Designing a nanobody against Mediator subunit 11

An arginine stands among aspartates and lysines on a helical surface of our target, Mediator of RNA polymerase II transcription subunit 11 from Phlebobranchia. Every structure and outcome here is a computed prediction, untested by experiment.

Target sequence: MTTPVQVESVEIRVKKLEDIEKKIVSAIHSAGLTMQELSKDKPTDRNLDKHTSTFLQNLDEAETELATQINYLTQVATNHQHEGSCYSARKRAQLFHEAIAQISTQVNEMVSTCSTKPNT

Starting nanobody: QVQLVESGGGLVQPGGSLRLSCAASGISIKYSIVGWYRQAPGKQRELVARSAIASPPKYADSVKGRFTISRDNDKSTVYLQMNSLKPEDTAVYYCNINYVSGGSLTIQESWGQGTQVTVSS

The two are predicted to dock like this:
Amino acid sequence: MTTPVQVESVEIRVKKLEDIEKKIVSAIHSAGLTMQELSKDKPTDRNLDKHTSTFLQNLDEAETELATQINYLTQVATNHQHEGSCYSARKRAQLFHEAIAQISTQVNEMVSTCSTKPNT
Amino acid sequence: QVQLVESGGGLVQPGGSLRLSCAASGISIKYSIVGWYRQAPGKQRELVARSAIASPPKYADSVKGRFTISRDNDKSTVYLQMNSLKPEDTAVYYCNINYVSGGSLTIQESWGQGTQVTVSS
């Protein structure tokens, strides 16, 4: 027996999606700031750590909340048993999440490589 | 709301060891910048150890080789292993975390209440 899902108002759902978008935008800006710091003559570990922390945390929170929204849509849509529509939306969100995670990994590798140069 | 609670301080003889713990609640420390600071009477608070994702851990020169910062993300706990303690290490030790709140989208800072470490014969 399925657990009842509480239906949220459109206004609440729009706000949650806006918050996810803001976290993604903030993560992209922080990735840019990380790259800018790495291009300096004297990058600082403090700045790299701040930008990387901001990037990863916002990205992780956006992914987590997006996954929650996918789960909600899957449960709400089961009233009509149209598995294809819910599957497609969930798969797109999962693929987006995997792309974001790969970008995060590449940024961390770039920062780690620069931070461990022999002149440290 | 983020709260940090230090523990593990106390009185120890020179050459002894202590392990400090800092339990964080209200936030995941997975991507946070975590650290330990200390303040001796009449002195300014100084960095002891700092750990982040992108850079290697950093230590004050006076503690290198003796102190080790670590973390357990699953328990949201930060540790400071202090070996070969000296009277000069006597201070109040503070846990520090720099993290991103979902509401702010930018780095925020929080401090623990401090735990006393006294190294005396």

Numbering runs sequentially along each chain, and residues belong to the binder unless marked as the target's. Each step alters the template, the best design so far. CDR1, CDR2 and CDR3 are the nanobody's binding loops.

Q: Ser55 in CDR2 touches target Asp45 and hydrogen-bonds to target Asp49, while Ile107 in CDR3 rests on target Lys50. What verdict would you give S55T with I107L?

A: Favourable; predicted binding goes up, and both changes enter the template. Thr55 keeps the hydrogen bonds and adds packing against target Asp49, while Leu107 retains the lysine contact. Threonine's extra methyl may help, but either change could be responsible.

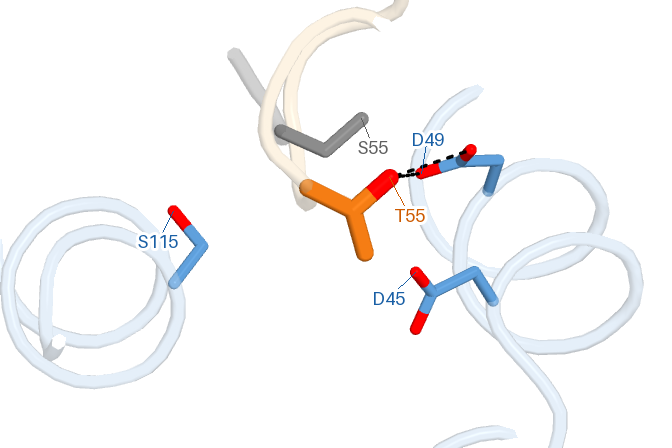
S55T near target Asp45, Asp49 and Ser115, with the old side chain gray, the new one orange and target residues blue. Dashes in these pictures mark polar contacts in a single prediction; some don't hold up in repeat predictions, and the text doesn't count them.

Q: Asn98 in CDR3 has no lasting target contact. Does N98E strengthen or weaken the complex?

A: It strengthens the modelled complex and is kept. Glu98 forms a salt bridge with target Arg46, the likely source of the gain. Meanwhile, binder Arg50 gives up its bridge to target Asp49 and lies against that same arginine.

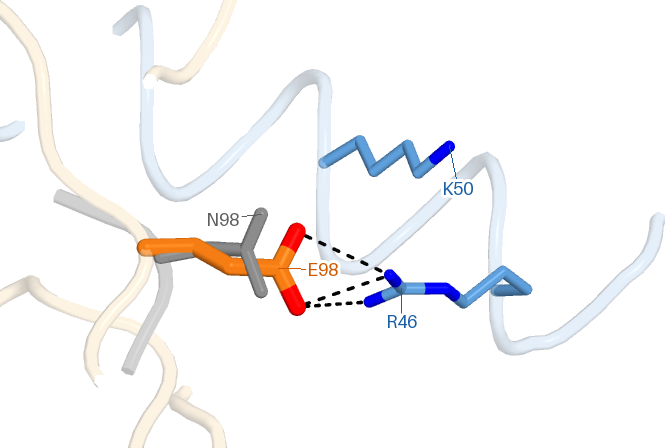
N98E with target Arg46 and Lys50.

Q: Ile33 in CDR1 touches target Asp49, Lys50 and Ser53, Glu98 pairs with target Arg46, and Leu107 meets target Lys50. Would a variant with I33L, E98N and L107S bind less well than the template?

A: Yes, far less well in the prediction. The salt bridge disappears, and neither Leu33 nor Ser107 holds target Lys50. Undoing the previous gain probably adds to the cost of lost packing.

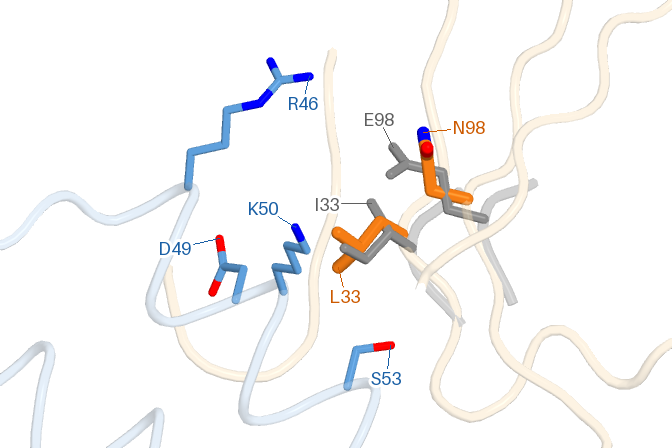
I33L and E98N with target Arg46, Asp49, Lys50 and Ser53.

Q: Arg50 in CDR2 lies against target Arg46, and Tyr99 in CDR3 grazes target Gln57. May I ask whether R50Q with Y99H is bad news for binding?

A: Neither good nor bad, as computed, so the template stays. Neither new residue engages the target, and Ile33 loses some packing. Relief of charge repulsion may offset the lost contacts.

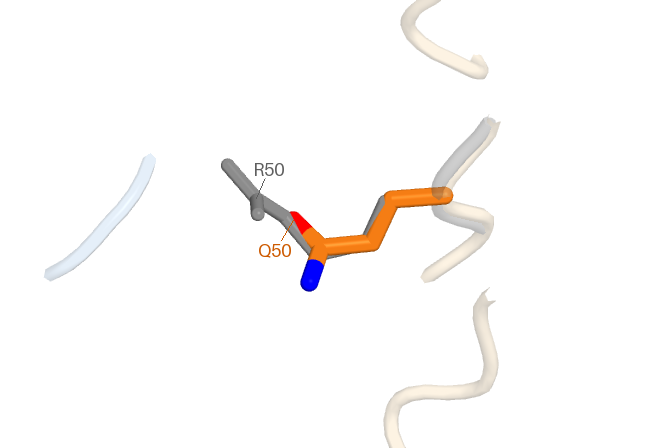
R50Q, with the old binder laid onto the new pose.

Q: Ile33 sits against target Asp49, Lys50 and Ser53, sharing the lysine with Leu107. Were the binder to carry I33E and L107Y, how would it fare?

A: Far worse than the template, by prediction. Tyr107 keeps the lysine contact and hydrogen-bonds to its backbone, but Glu33 loses its packing and brings negative charge close to target Asp49. That repulsion plausibly contributes.

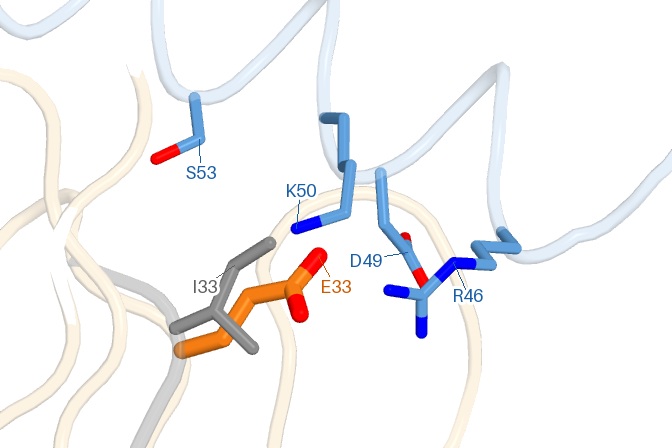
I33E with target Arg46, Asp49, Lys50 and Ser53.

Q: In CDR3, Gly103 and Ser104 make backbone hydrogen bonds to target Ser26 and Asn58 respectively, and Leu105 touches target Ser26 and His29. What is your verdict on G103I, S104T and L105Y?

A: Favourable; computed binding rises, and all three are carried forward. Ile103 and Thr104 make no lasting contact, but Tyr105 takes over both backbone bonds, lies against target Asp19, Lys22 and Lys23, and hydrogen-bonds to the aspartate. Its ring may suit the lysines' hydrocarbon stems, though its contribution is not isolated.

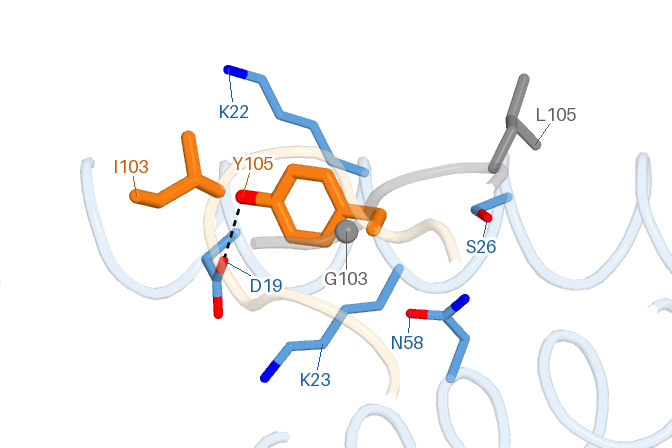
L105Y and G103I near target Asp19, Lys22 and Lys23, with the old binder laid onto the new pose.

Q: Ala54 in CDR2 contacts target Thr52 and Ser115, Val100 in CDR3 touches target Thr54 and Gln57, and Tyr105 covers target Asp19, Lys22 and Lys23. Do A54T, V100I and Y105S strengthen or weaken the complex?

A: They weaken it in the model. Thr54 and Ile100 form new hydrogen bonds, but Ser105 keeps only a backbone bond to target Asn58. Losing the ring's packing probably outweighs the additions.

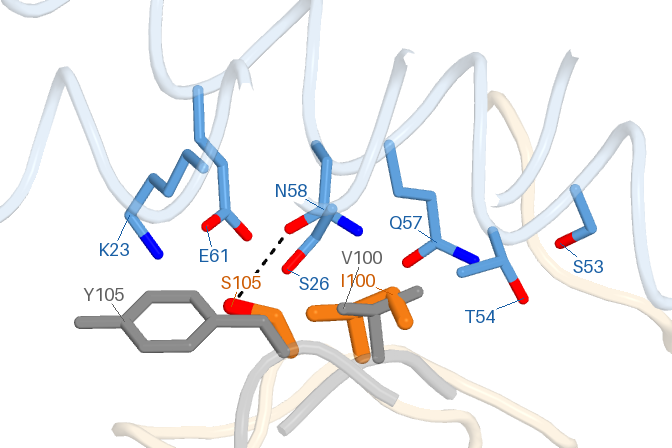
Y105S and V100I with target Lys23, Ser26, Thr54, Gln57 and Asn58.

Q: Glu98 bridges to target Arg46, and Tyr105 spans target Asp19, Lys22 and Lys23. Would the E98Q and Y105Q variant bind less well?

A: Yes, it is predicted to. Uncharged Gln98 loses the bridge, and Gln105 retains only target Lys23 and Asn58. Either loss could explain the decline.

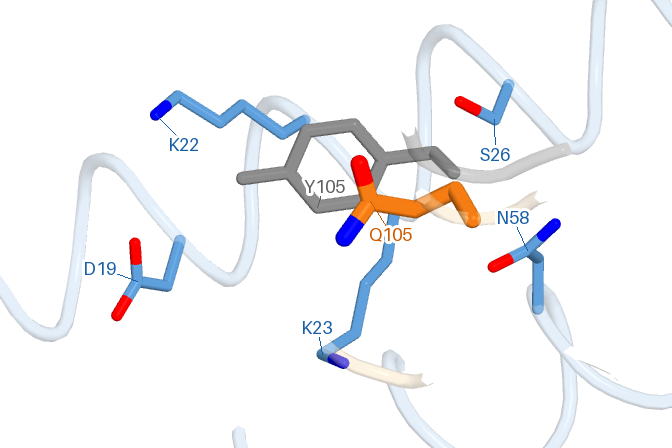
Y105Q with target Asp19, Lys22, Lys23, Ser26 and Asn58.

Q: Tyr31 in CDR1 lies on target Leu56, Gln57 and Asp60, with a backbone bond to target Ser53, and Arg50 meets target Arg46. Is Y31I with R50K bad news?

A: Yes, very bad news for predicted binding. The variant cannot be placed reliably on the target, so contacts offer no explanation. The missing aromatic ring is one suspect.

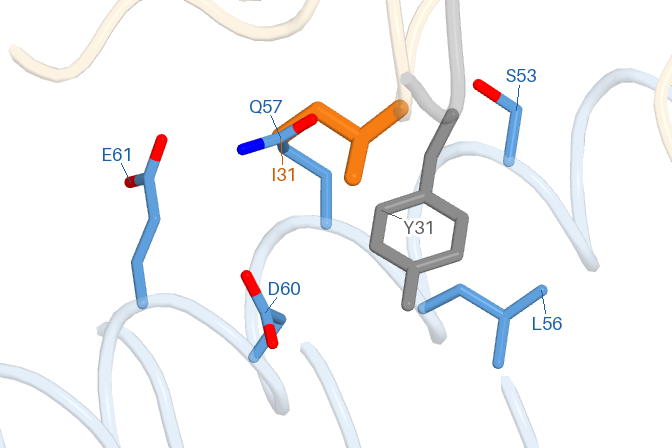
Y31I near target Leu56, Gln57 and Asp60, with the variant laid onto the earlier design's pose.

Q: Glu98 pairs with target Arg46, and Val100 rests on target Thr54 and Gln57. How would a binder carrying E98Y and V100T fare?

A: It is expected to fare worse. Tyr98 only brushes the arginine, and Thr100 loses target Thr54. Bulk seems a poor substitute for charge at 98, although the more polar threonine may also cost something.

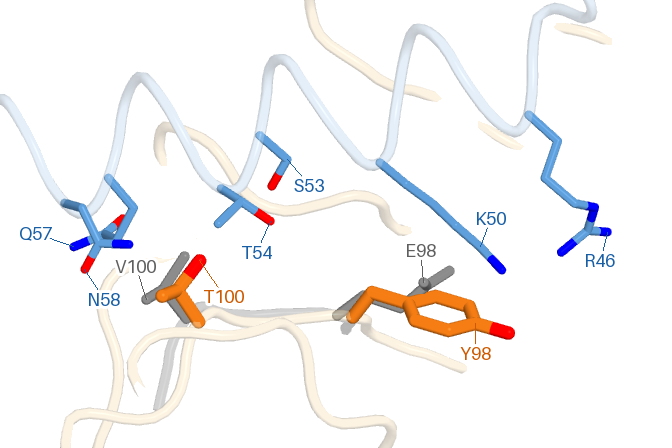
V100T and E98Y with target Arg46, Thr54 and Gln57.

Q: Ser28 in CDR1 just reaches target Gln57. What verdict would you give S28P?

A: Neutral; predicted binding is flat, and the template stands. Pro28 remains at the fringe, probably too peripheral to matter, while Ile53 gains contact with target Leu56.

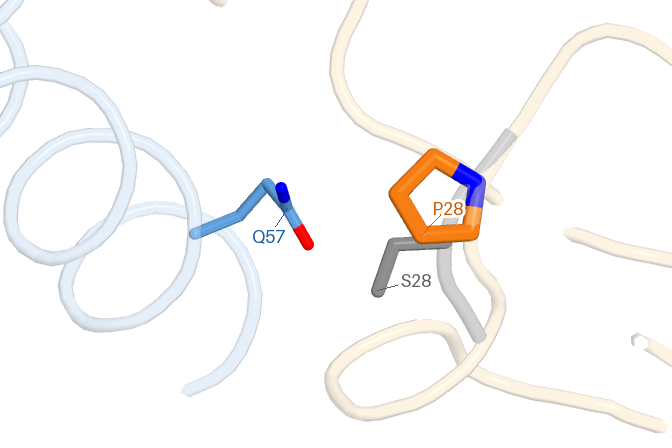
S28P beside target Gln57.

Q: Ile33 touches target Asp49, Lys50 and Ser53, Arg50 meets target Arg46, and Tyr105 hydrogen-bonds to target Asp19. Do I33P, R50S and Y105F strengthen or weaken the complex?

A: They weaken the computed complex. Pro33 keeps only target Ser53, Ser50 disengages, and Phe105, lacking the hydroxyl, loses target Asp19 while still covering the neighbouring lysines. These losses may share the blame.

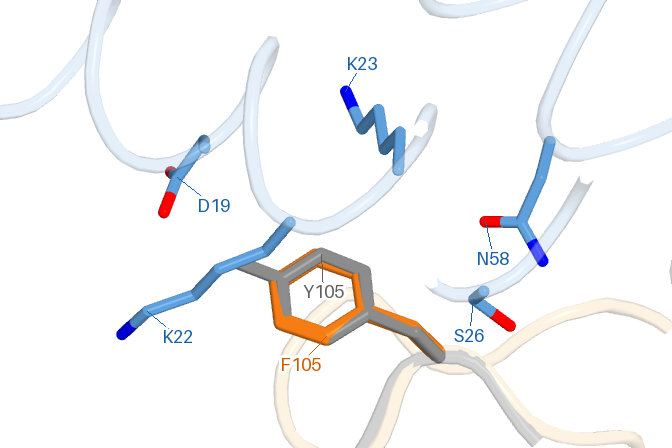
Y105F with target Asp19, Lys22 and Lys23.

Q: Tyr105 bonds to target Asp19 and lies along target Lys22 and Lys23. Would the Y105K variant bind less well?

A: No, about as well by prediction, and the template keeps tyrosine. Lys105 forms a salt bridge with target Asp19 and preserves the lysine packing and backbone bonds, while binder Lys58 gains a bridge to target Asp45. Reach and a partner for the aspartate may matter more than a ring.

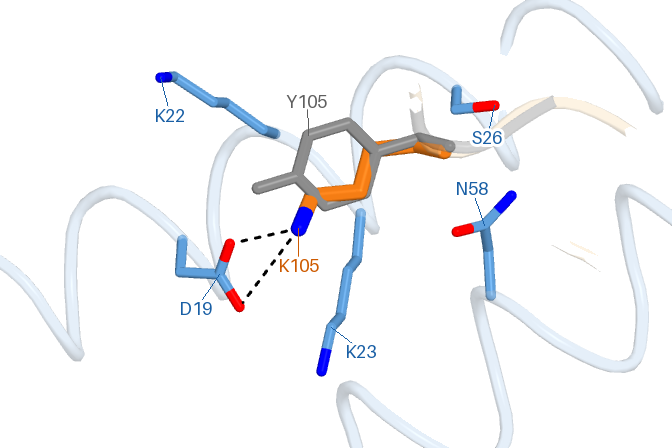
Y105K with target Asp19, Lys22 and Lys23.

Q: Ala54 touches target Thr52 and makes a backbone bond to target Ser115. Might A54T alone be bad news?

A: No, neither good nor bad in the model, and it is not kept. Thr54 trades that backbone bond for a hydrogen bond to target Thr52 and contact with target Val111. The apparently even exchange points to V100I or Y105S as the trouble in the earlier step.

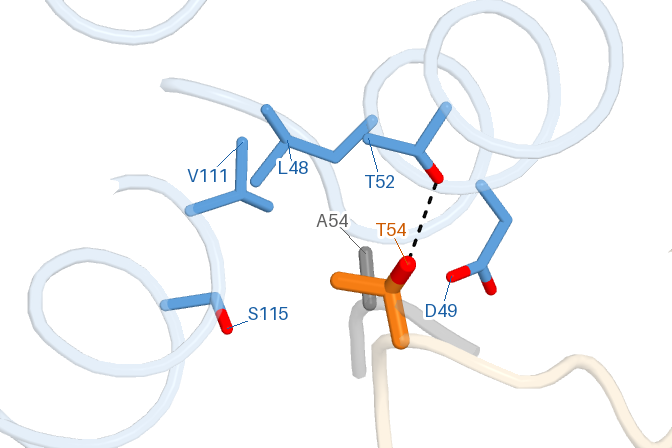
A54T with target Thr52, Val111 and Ser115.

Q: Ser28 skims target Gln57. Were the binder to carry S28T, how would it fare?

A: It is predicted to be on par, leaving the template unchanged. Thr28 makes the same faint contact, again suggesting a tolerant edge position.

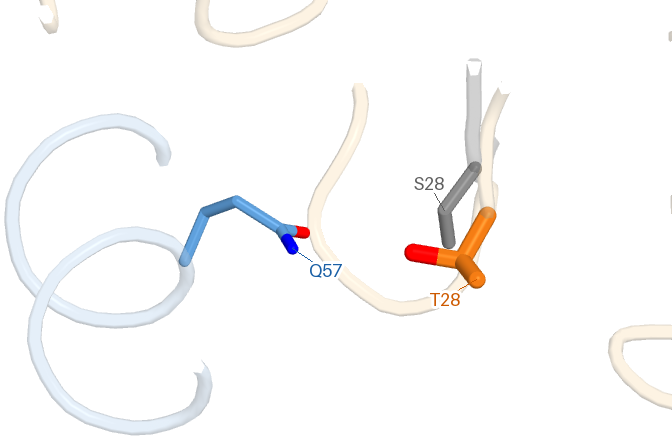
S28T beside target Gln57.

Q: Ser28 grazes target Gln57, Ile53 in CDR2 brushes target Leu56, Val111 and Ser115, and Leu107 rests on target Lys50. What is your verdict on S28A, I53T and L107F?

A: Unfavourable; predicted binding falls sharply. Ala28 stays peripheral, Thr53 settles on target Leu56, and Phe107 adds target Ser53, but Tyr105 loses its packing on target Asp19 and its bond to target Asn58. The bulkier residue at 107 may disturb CDR3, though the contacts hardly explain so large a drop.

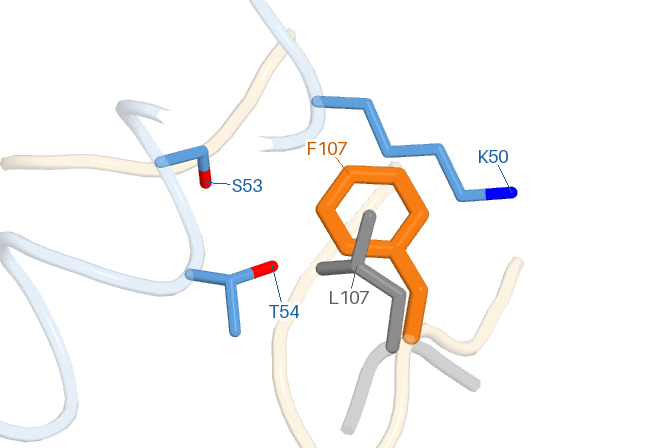
L107F with target Lys50, Ser53 and Thr54.

Q: Tyr31 covers target Leu56, Gln57 and Asp60, Val100 meets target Thr54 and Gln57, and Tyr105 spans target Asp19, Lys22 and Lys23. Do Y31G, V100F and Y105V strengthen or weaken the complex?

A: They greatly weaken it in the prediction. The binder shifts, with Phe100 against target Lys50, Ser53 and Thr54. Gly31 makes only backbone bonds, and Val105 touches only target Thr54. Removing both tyrosines probably takes away anchors that the new ring cannot replace.

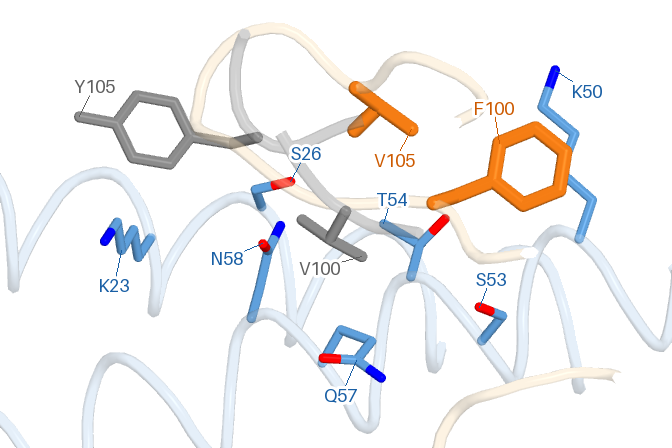
Y105V and V100F with target Lys23, Lys50, Ser53 and Thr54.

The best design is the template from step six, carrying S55T, N98E, G103I, S104T, L105Y and I107L. It is predicted to bind far better than the start, and its interface is modelled with confidence.

Final sequence: QVQLVESGGGLVQPGGSLRLSCAASGISIKYSIVGWYRQAPGKQRELVARSAIATPPKYADSVKGRFTISRDNDKSTVYLQMNSLKPEDTAVYYCNIEYVSGITYTLQESWGQGTQVTVSS

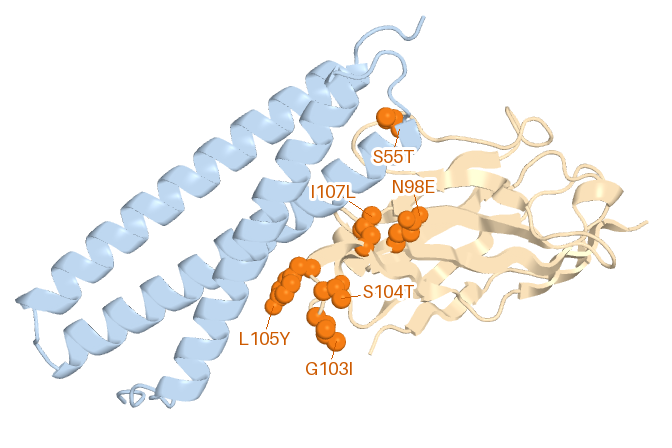
The final complex, with the target pale blue, the binder pale orange and side chains that differ from the start as orange spheres.

What does this target want? The predictions favour glutamate at binder position 98, opposite target Arg46, the one gain traced to a single change. At 105 they favour a long side chain, tyrosine or lysine, that lies along target Lys22 and Lys23 and bonds to target Asp19. Combined changes suggest, less directly, keeping aromatic Tyr31 over target Leu56, Gln57 and Asp60, aliphatic Ile33 and Leu107 around target Lys50, compact Val100 on target Thr54 and Gln57, and a small hydroxyl-bearing residue at 55 for target Asp49.

Positions 28 and 54 tolerate the single changes tried. The predictions argue against an acid at 33, loss of the charge at 98, short side chains at 105 and, more tentatively, aromatic rings at 107 or removal of the ring at 31.